User: One glutamate on my target, a gammaproteobacterial addiction module antidote protein, meets both chains of an antibody Fv. What surrounds it?

Target: MTIRNVRHTHTEMLKDLNVAAEYLNEALEGDDPAVVLMALRNIAEAQEDGISGLAERASLGRESMYKMLSSSGNPKLSSFVKLMHGLGLKIQVQPDAAHASR

Starting Fv: VH: QVQLVQSGAEVKKPGSSVKVSCKASGGTLDNYAVSWVRQAPGQGLEYLGYIDPNYDIPRYNQKFKGRVTITADKSTSTAYMELSSLRSEDTAVYYCARHPLFSLFAPVDYYWGQGTMVTVSS VL: DVVMTQSPLSLPVTLGQPASISCRSSQSLVRRSGNSYLYWFQQRPGQSPRRLIYKASNRDSGVPDRFSGSGSGTDFTLKISRVEAEDVGVYYCMQNKQYRRTFGQGTKLEIK

Model: That is target E26, a helix residue hydrogen bonded by VH S103 and the backbone of VH L104. Nearby, CDR-H3 covers hydrophobic side chains, while CDR-H2 lies around target M38. Nothing here is measured: structures and binding outcomes are all computed. Binder residues carry VH or VL and are numbered sequentially along each chain. Each variant is compared with the template, the best design so far.

User: Would VH Y55N/L104I make the binder better?

Model: Probably not; it looks unchanged. VH N55 gives up the tyrosine's packing on target L37, M38 and S71 and its bonds to the target backbone, but hydrogen bonds to N42. VH I104 keeps the backbone bond to target E26, which needs no particular side chain. The template stays.

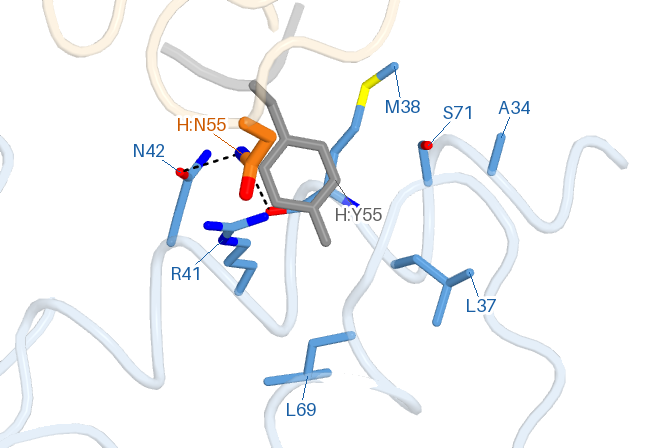
VH Y55N near target M38, R41 and N42, with the old side chain gray, the new one orange and target residues blue. These views use one predicted model apiece and draw its polar contacts as dashes; the description keeps to bonds found in a majority of the models.

User: Is the VH Y32V plus VL R32S variant going to bind the target worse?

Model: No, about equally, by prediction. VH Y32 only grazes target V6, so valine has little to lose. VL S32 retains the backbone hydrogen bond to target E29 and adds one from its hydroxyl, without evident benefit.

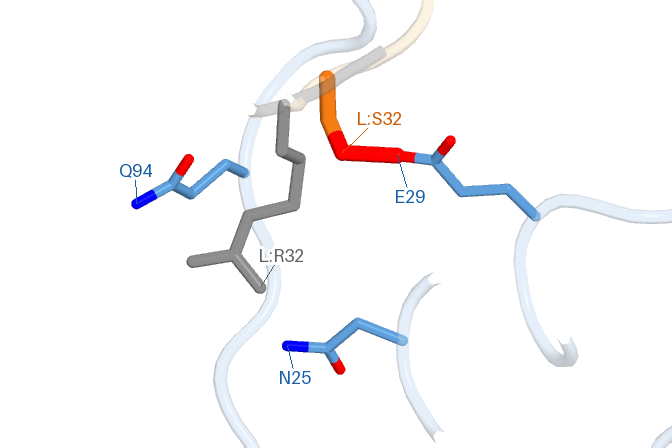
VL R32S beside target N25 and E29.

User: Would the VL Y99H variant be preferred over the template for engaging the target?

Model: No; neither is predicted to bind better. Histidine still rests on target V35 but loses the tyrosine's contact with G30 and its bond to the E26 backbone. New packing by VL Q98 on target G30 and D31 may compensate.

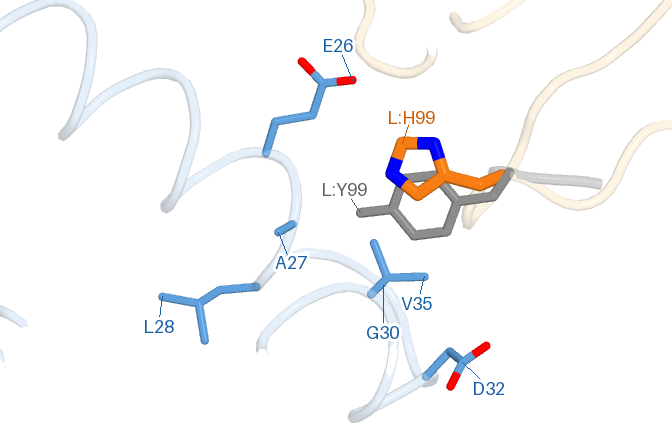
VL Y99H with target E26, G30 and V35.

User: Would VH P107F with VL Y37P/Y99Q make the binder better?

Model: Probably, yes, and by a large margin. Where proline has no stable contact, VH F107 lies against target T9 and M13. VL P37 gives up packing on target E26, VL Q99 keeps the bond to its backbone, and VL R31 gains a salt bridge to it. Extra hydrophobic burial is a plausible cause, though no mutation is isolated. This becomes the template.

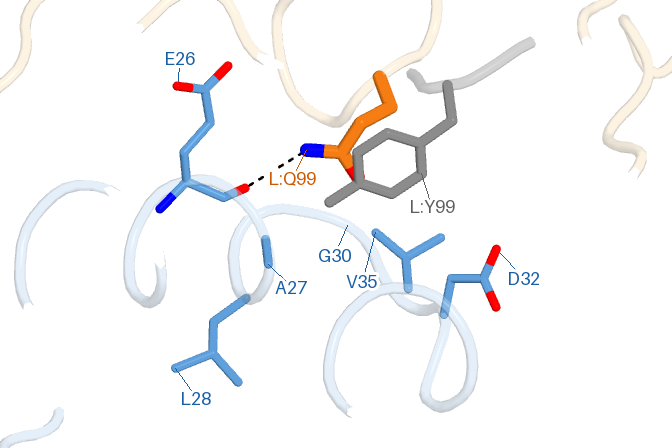
VL Y99Q with target E26, G30 and V35.

User: Is the VH D52Y variant going to bind worse?

Model: No, it is predicted to bind better. Aspartate touches just target M38; tyrosine packs against both M38 and N42 and hydrogen bonds to the latter. A ring probably suits methionine better than a charged carboxylate does. VH Y55 also gains a bond to the target N42 backbone. The mutation joins the template.

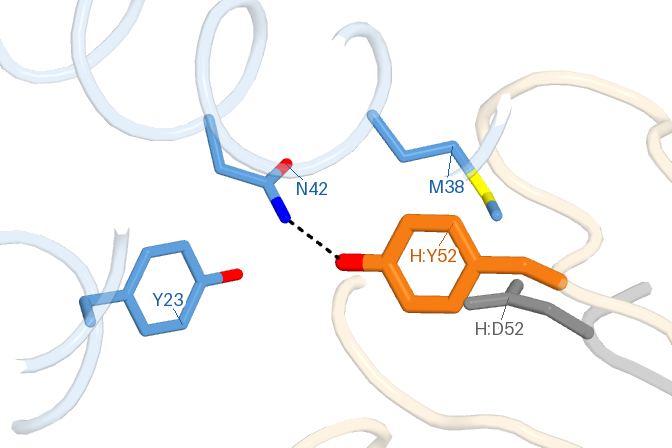
VH D52Y among target Y23, M38 and N42.

User: Would VH R59H/F102R be preferred over the template?

Model: No, the template is expected to bind far better. There, VH R59 pairs with target D32, and VH F102 nestles among target Y23, E26, A27, V35 and A39. The variant cannot be placed reliably, so its contacts are unknown, but a charge in that largely nonpolar pocket could be costly.

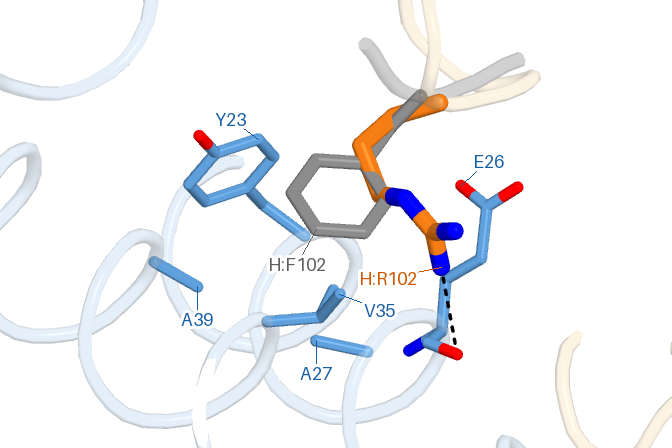
VH F102R with target Y23, A27, V35 and A39.

User: Would VH Y55S/F105Y/Y111N improve the binder?

Model: Probably not; it looks far worse. VH S55 trades the tyrosine's contacts with target M38, R41, N42 and E45 for a bond to D32. VH Y105 leaves target M13, L14 and Y23, sitting on I3 and H10, perhaps because its hydroxyl fits the hydrophobic patch poorly. VH 111 has no lasting contact either way. The binder shifts, and the blame cannot be apportioned.

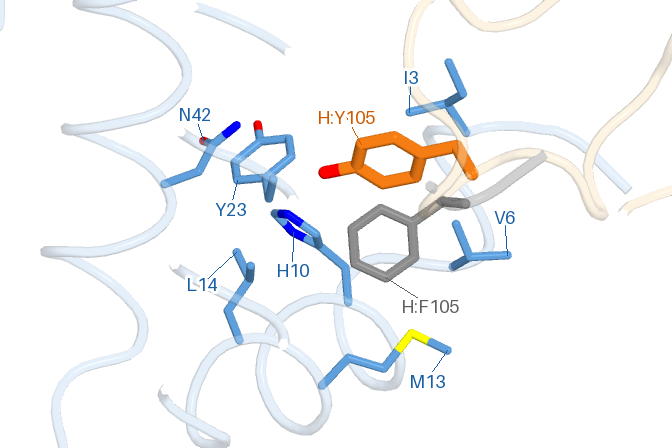
VH F105Y near target I3, H10, M13 and L14.

User: Is VH N31G going to weaken binding?

Model: No, predicted binding is about equal. Glycine loses the asparagine's packing on target H10 and only brushes V6, suggesting that this side chain contributes little.

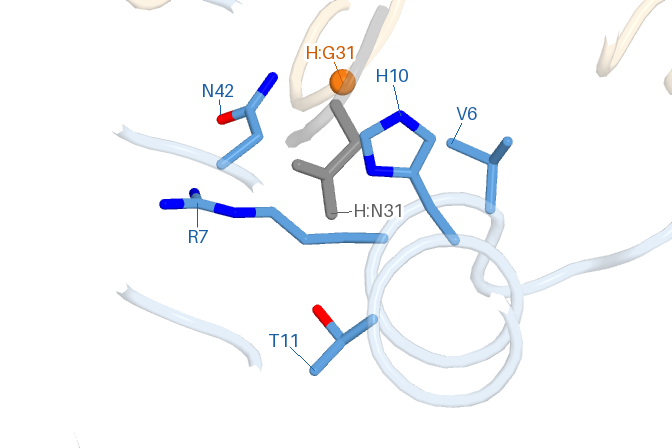
VH N31G beside target V6 and H10.

User: Would VH N31A/V108W be preferred over the template?

Model: No; neither is expected to bind better. VH A31 keeps the contact with target H10, and VH W108 spreads over target I3, V6, T9 and H10, where valine reaches only V6. Lost hydrogen bonds from CDR-H2 to target N42 may offset the added surface.

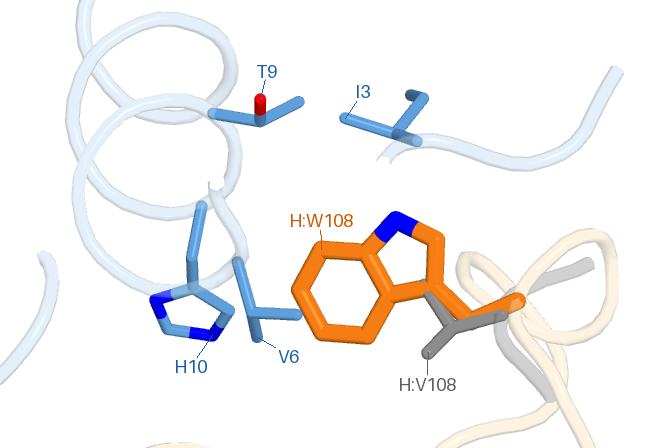
VH V108W with target I3, V6, T9 and H10.

User: Would VL S61R make the binder better?

Model: Probably not; it looks unchanged. Serine makes no stable contact, and arginine brings a positive charge near target R4. Any repulsion seems too weak to matter.

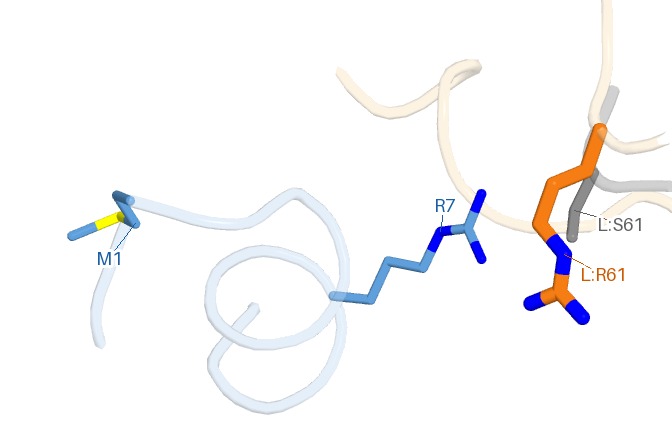
VL S61R with target M1 and R7.

User: Is the VH Y111N plus VL R31L variant going to bind worse?

Model: No, better, according to the prediction. VL L31 still packs against target E26 and E29 without the arginine's salt bridges, while VL K97 picks up one with target E29. VH Y50 now reaches target M38, and VL R32 reaches target N25. Packing may be enough at VL 31, although VH N111, still without steady contact, could act indirectly. Both mutations enter the template.

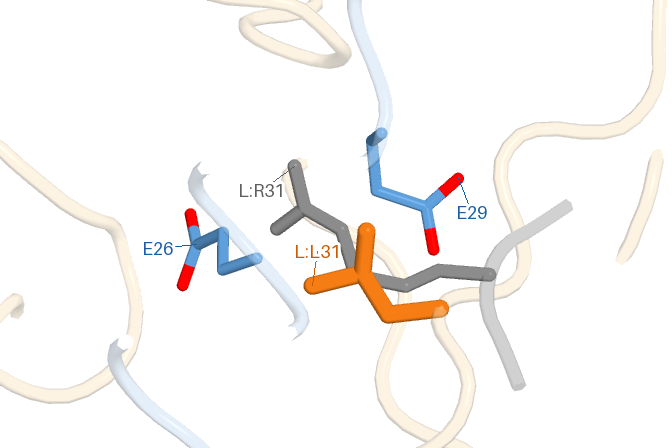
VL R31L beside target E26 and E29.

User: Would VH F102R/F105E with VL R32L be preferred over that template?

Model: No, the template is predicted to bind far better. VH R102 forms a salt bridge with target E26 but abandons the nonpolar pocket, and VH E105 loses the phenylalanine's whole patch. VL 32 moves from target N25 to E29 as the binder adopts a different pose. The new charge pair apparently cannot replace the packing of two rings.

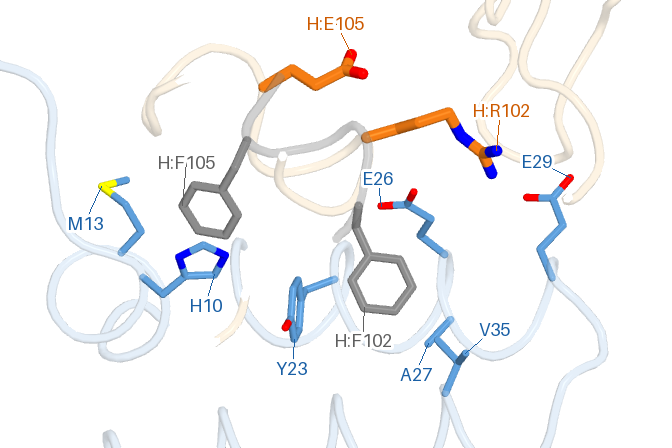
VH F102R/F105E with target H10, M13, Y23 and E26.

User: Would VH S103R make the binder better?

Model: Probably not; it looks worse. Arginine keeps the backbone bond to target E26 and replaces the serine's hydroxyl bond with salt bridges to E26 and E29. However, CDR-H2 loses contacts with target M38 and N42, so the bulkier residue may disturb how the binder sits.

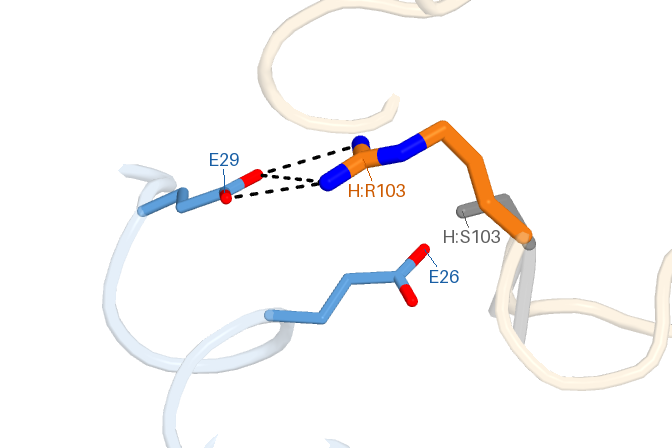
VH S103R beside target E26 and E29.

User: Is VH Y50S/F102I/F105I going to bind worse?

Model: Yes, far worse in the prediction. VH S50 lets go of target M38, VH I105 loses target M13, and the pose shifts. VH I102 touches the same residues as phenylalanine. Branched side chains may fill these sites less well than flat rings, though the three effects are not separable.

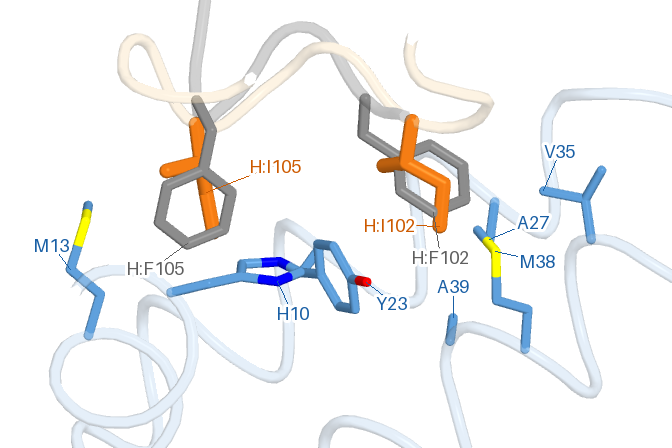
VH F102I/F105I with target H10, M13, Y23 and V35.

User: Would VL Q98G be preferred over the template?

Model: No; the modelled binding is much the same. Glutamine packs against target E29 and G30 and bonds to the E29 backbone, whereas glycine hardly reaches either. Those contacts appear dispensable.

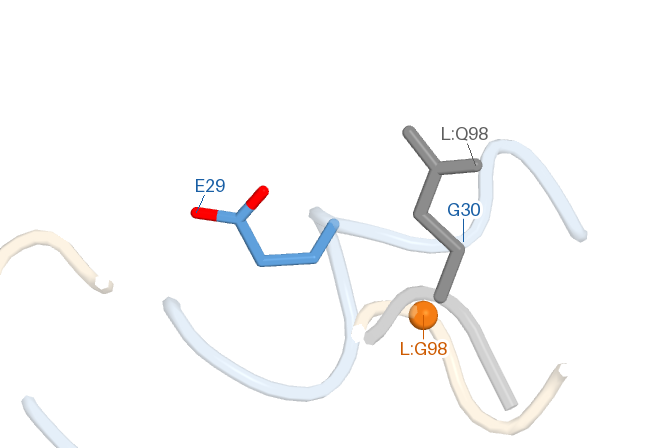
VL Q98G next to target E29 and G30.

User: Would VH Y55I/I57L/R59D improve the binder?

Model: Probably not; it looks worse. VH I55 keeps target M38 but loses R41 and N42, and VH L57 moves from target M38 and S71 to D32 and A34. VH D59 forfeits the salt bridge with target D32 and might repel it. The lost polar contacts plausibly share the cost.

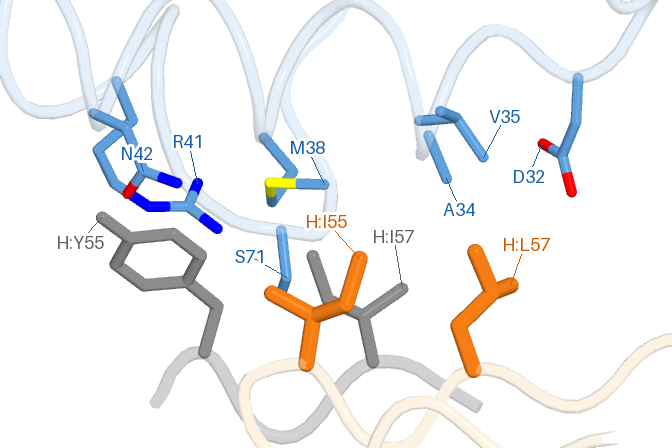
VH Y55I/I57L with target D32, A34, M38 and N42.

User: Is the VH Y32R plus VL S33F variant going to bind worse?

Model: Yes, it is predicted to. VH R32 still touches target V6, and VL F33 still touches target E22, so the direct contacts explain little. Losses elsewhere may matter, including VH Y50 against target M38 and the salt bridge from VL K97 to target E29.

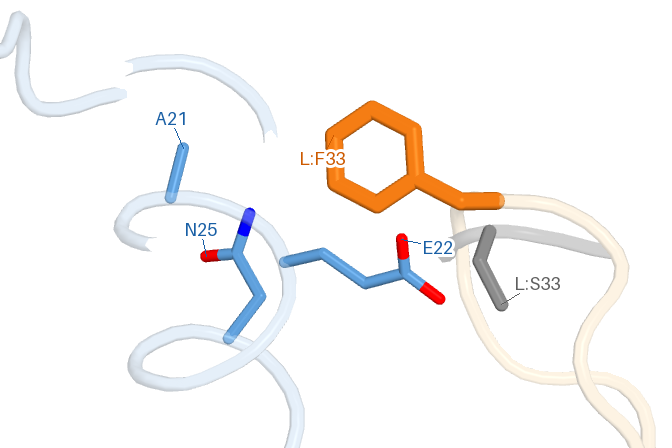
VL S33F near target A21, E22 and N25.

User: Would VH Y55N/F102R with VL Q27F be preferred over the template?

Model: No, the template is expected to bind far better, and no dependable pose emerges for the variant. In the template, VL Q27 only skims target A98, VH Y55 bonds to target N42, and VH F102 fills its pocket. Every variant containing VH F102R fares far worse, making it the likeliest culprit, though it never appears alone.

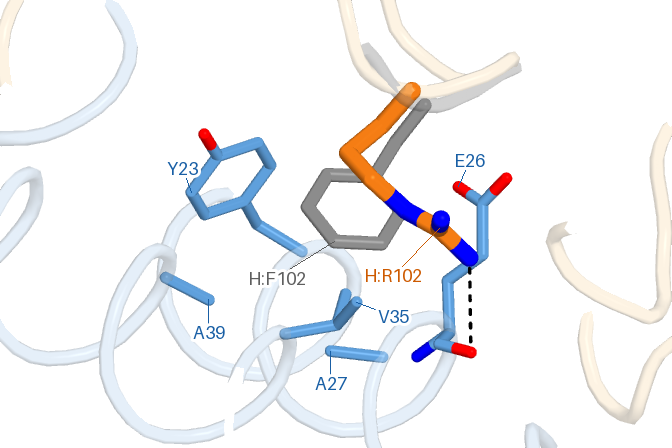
VH F102R among target Y23, E26, A27, V35 and A39.

User: Which design is best overall?

Model: The one carrying VH D52Y/P107F/Y111N and VL R31L/Y37P/Y99Q. It is predicted to bind far better than the start, with a confidently modelled interface.

Its sequence: VH: QVQLVQSGAEVKKPGSSVKVSCKASGGTLDNYAVSWVRQAPGQGLEYLGYIYPNYDIPRYNQKFKGRVTITADKSTSTAYMELSSLRSEDTAVYYCARHPLFSLFAFVDYNWGQGTMVTVSS VL: DVVMTQSPLSLPVTLGQPASISCRSSQSLVLRSGNSPLYWFQQRPGQSPRRLIYKASNRDSGVPDRFSGSGSGTDFTLKISRVEAEDVGVYYCMQNKQQRRTFGQGTKLEIK

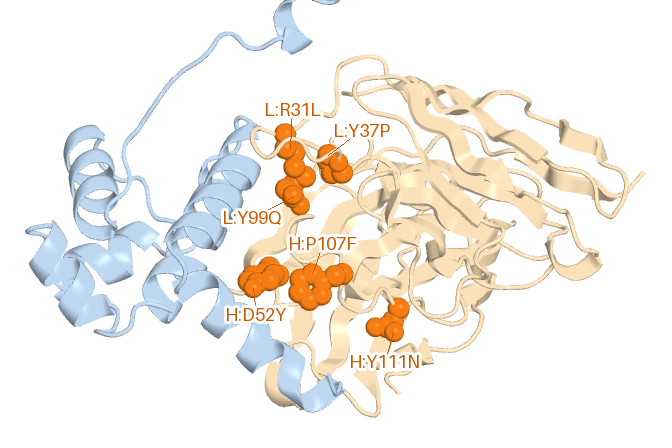
The whole final complex, with the target pale blue, the binder pale orange and side chains that differ from the start as orange spheres.

User: What does this target want from a binder?

Model: The predictions favor an aromatic CDR-H3, with phenylalanine at VH 102 against target Y23, A27, V35 and A39, at VH 105 against target H10, M13, L14 and Y23, and at VH 107 against target M13. That evidence comes from combined mutations. Single mutations support tyrosine over aspartate at VH 52, facing target M38 and N42, and serine over arginine at VH 103, bonding to target E26. More tentatively, the predictions favor keeping VH Y55 near target N42, VH R59 paired with target D32, and VL L31 across target E26 and E29.

They argue against charged or smaller replacements for the rings at VH 102 and 105, and against adding arginine merely because glutamates are near. VH 31, VL 61 and VL 98 appear tolerant of the substitutions tried, but offer no predicted gain.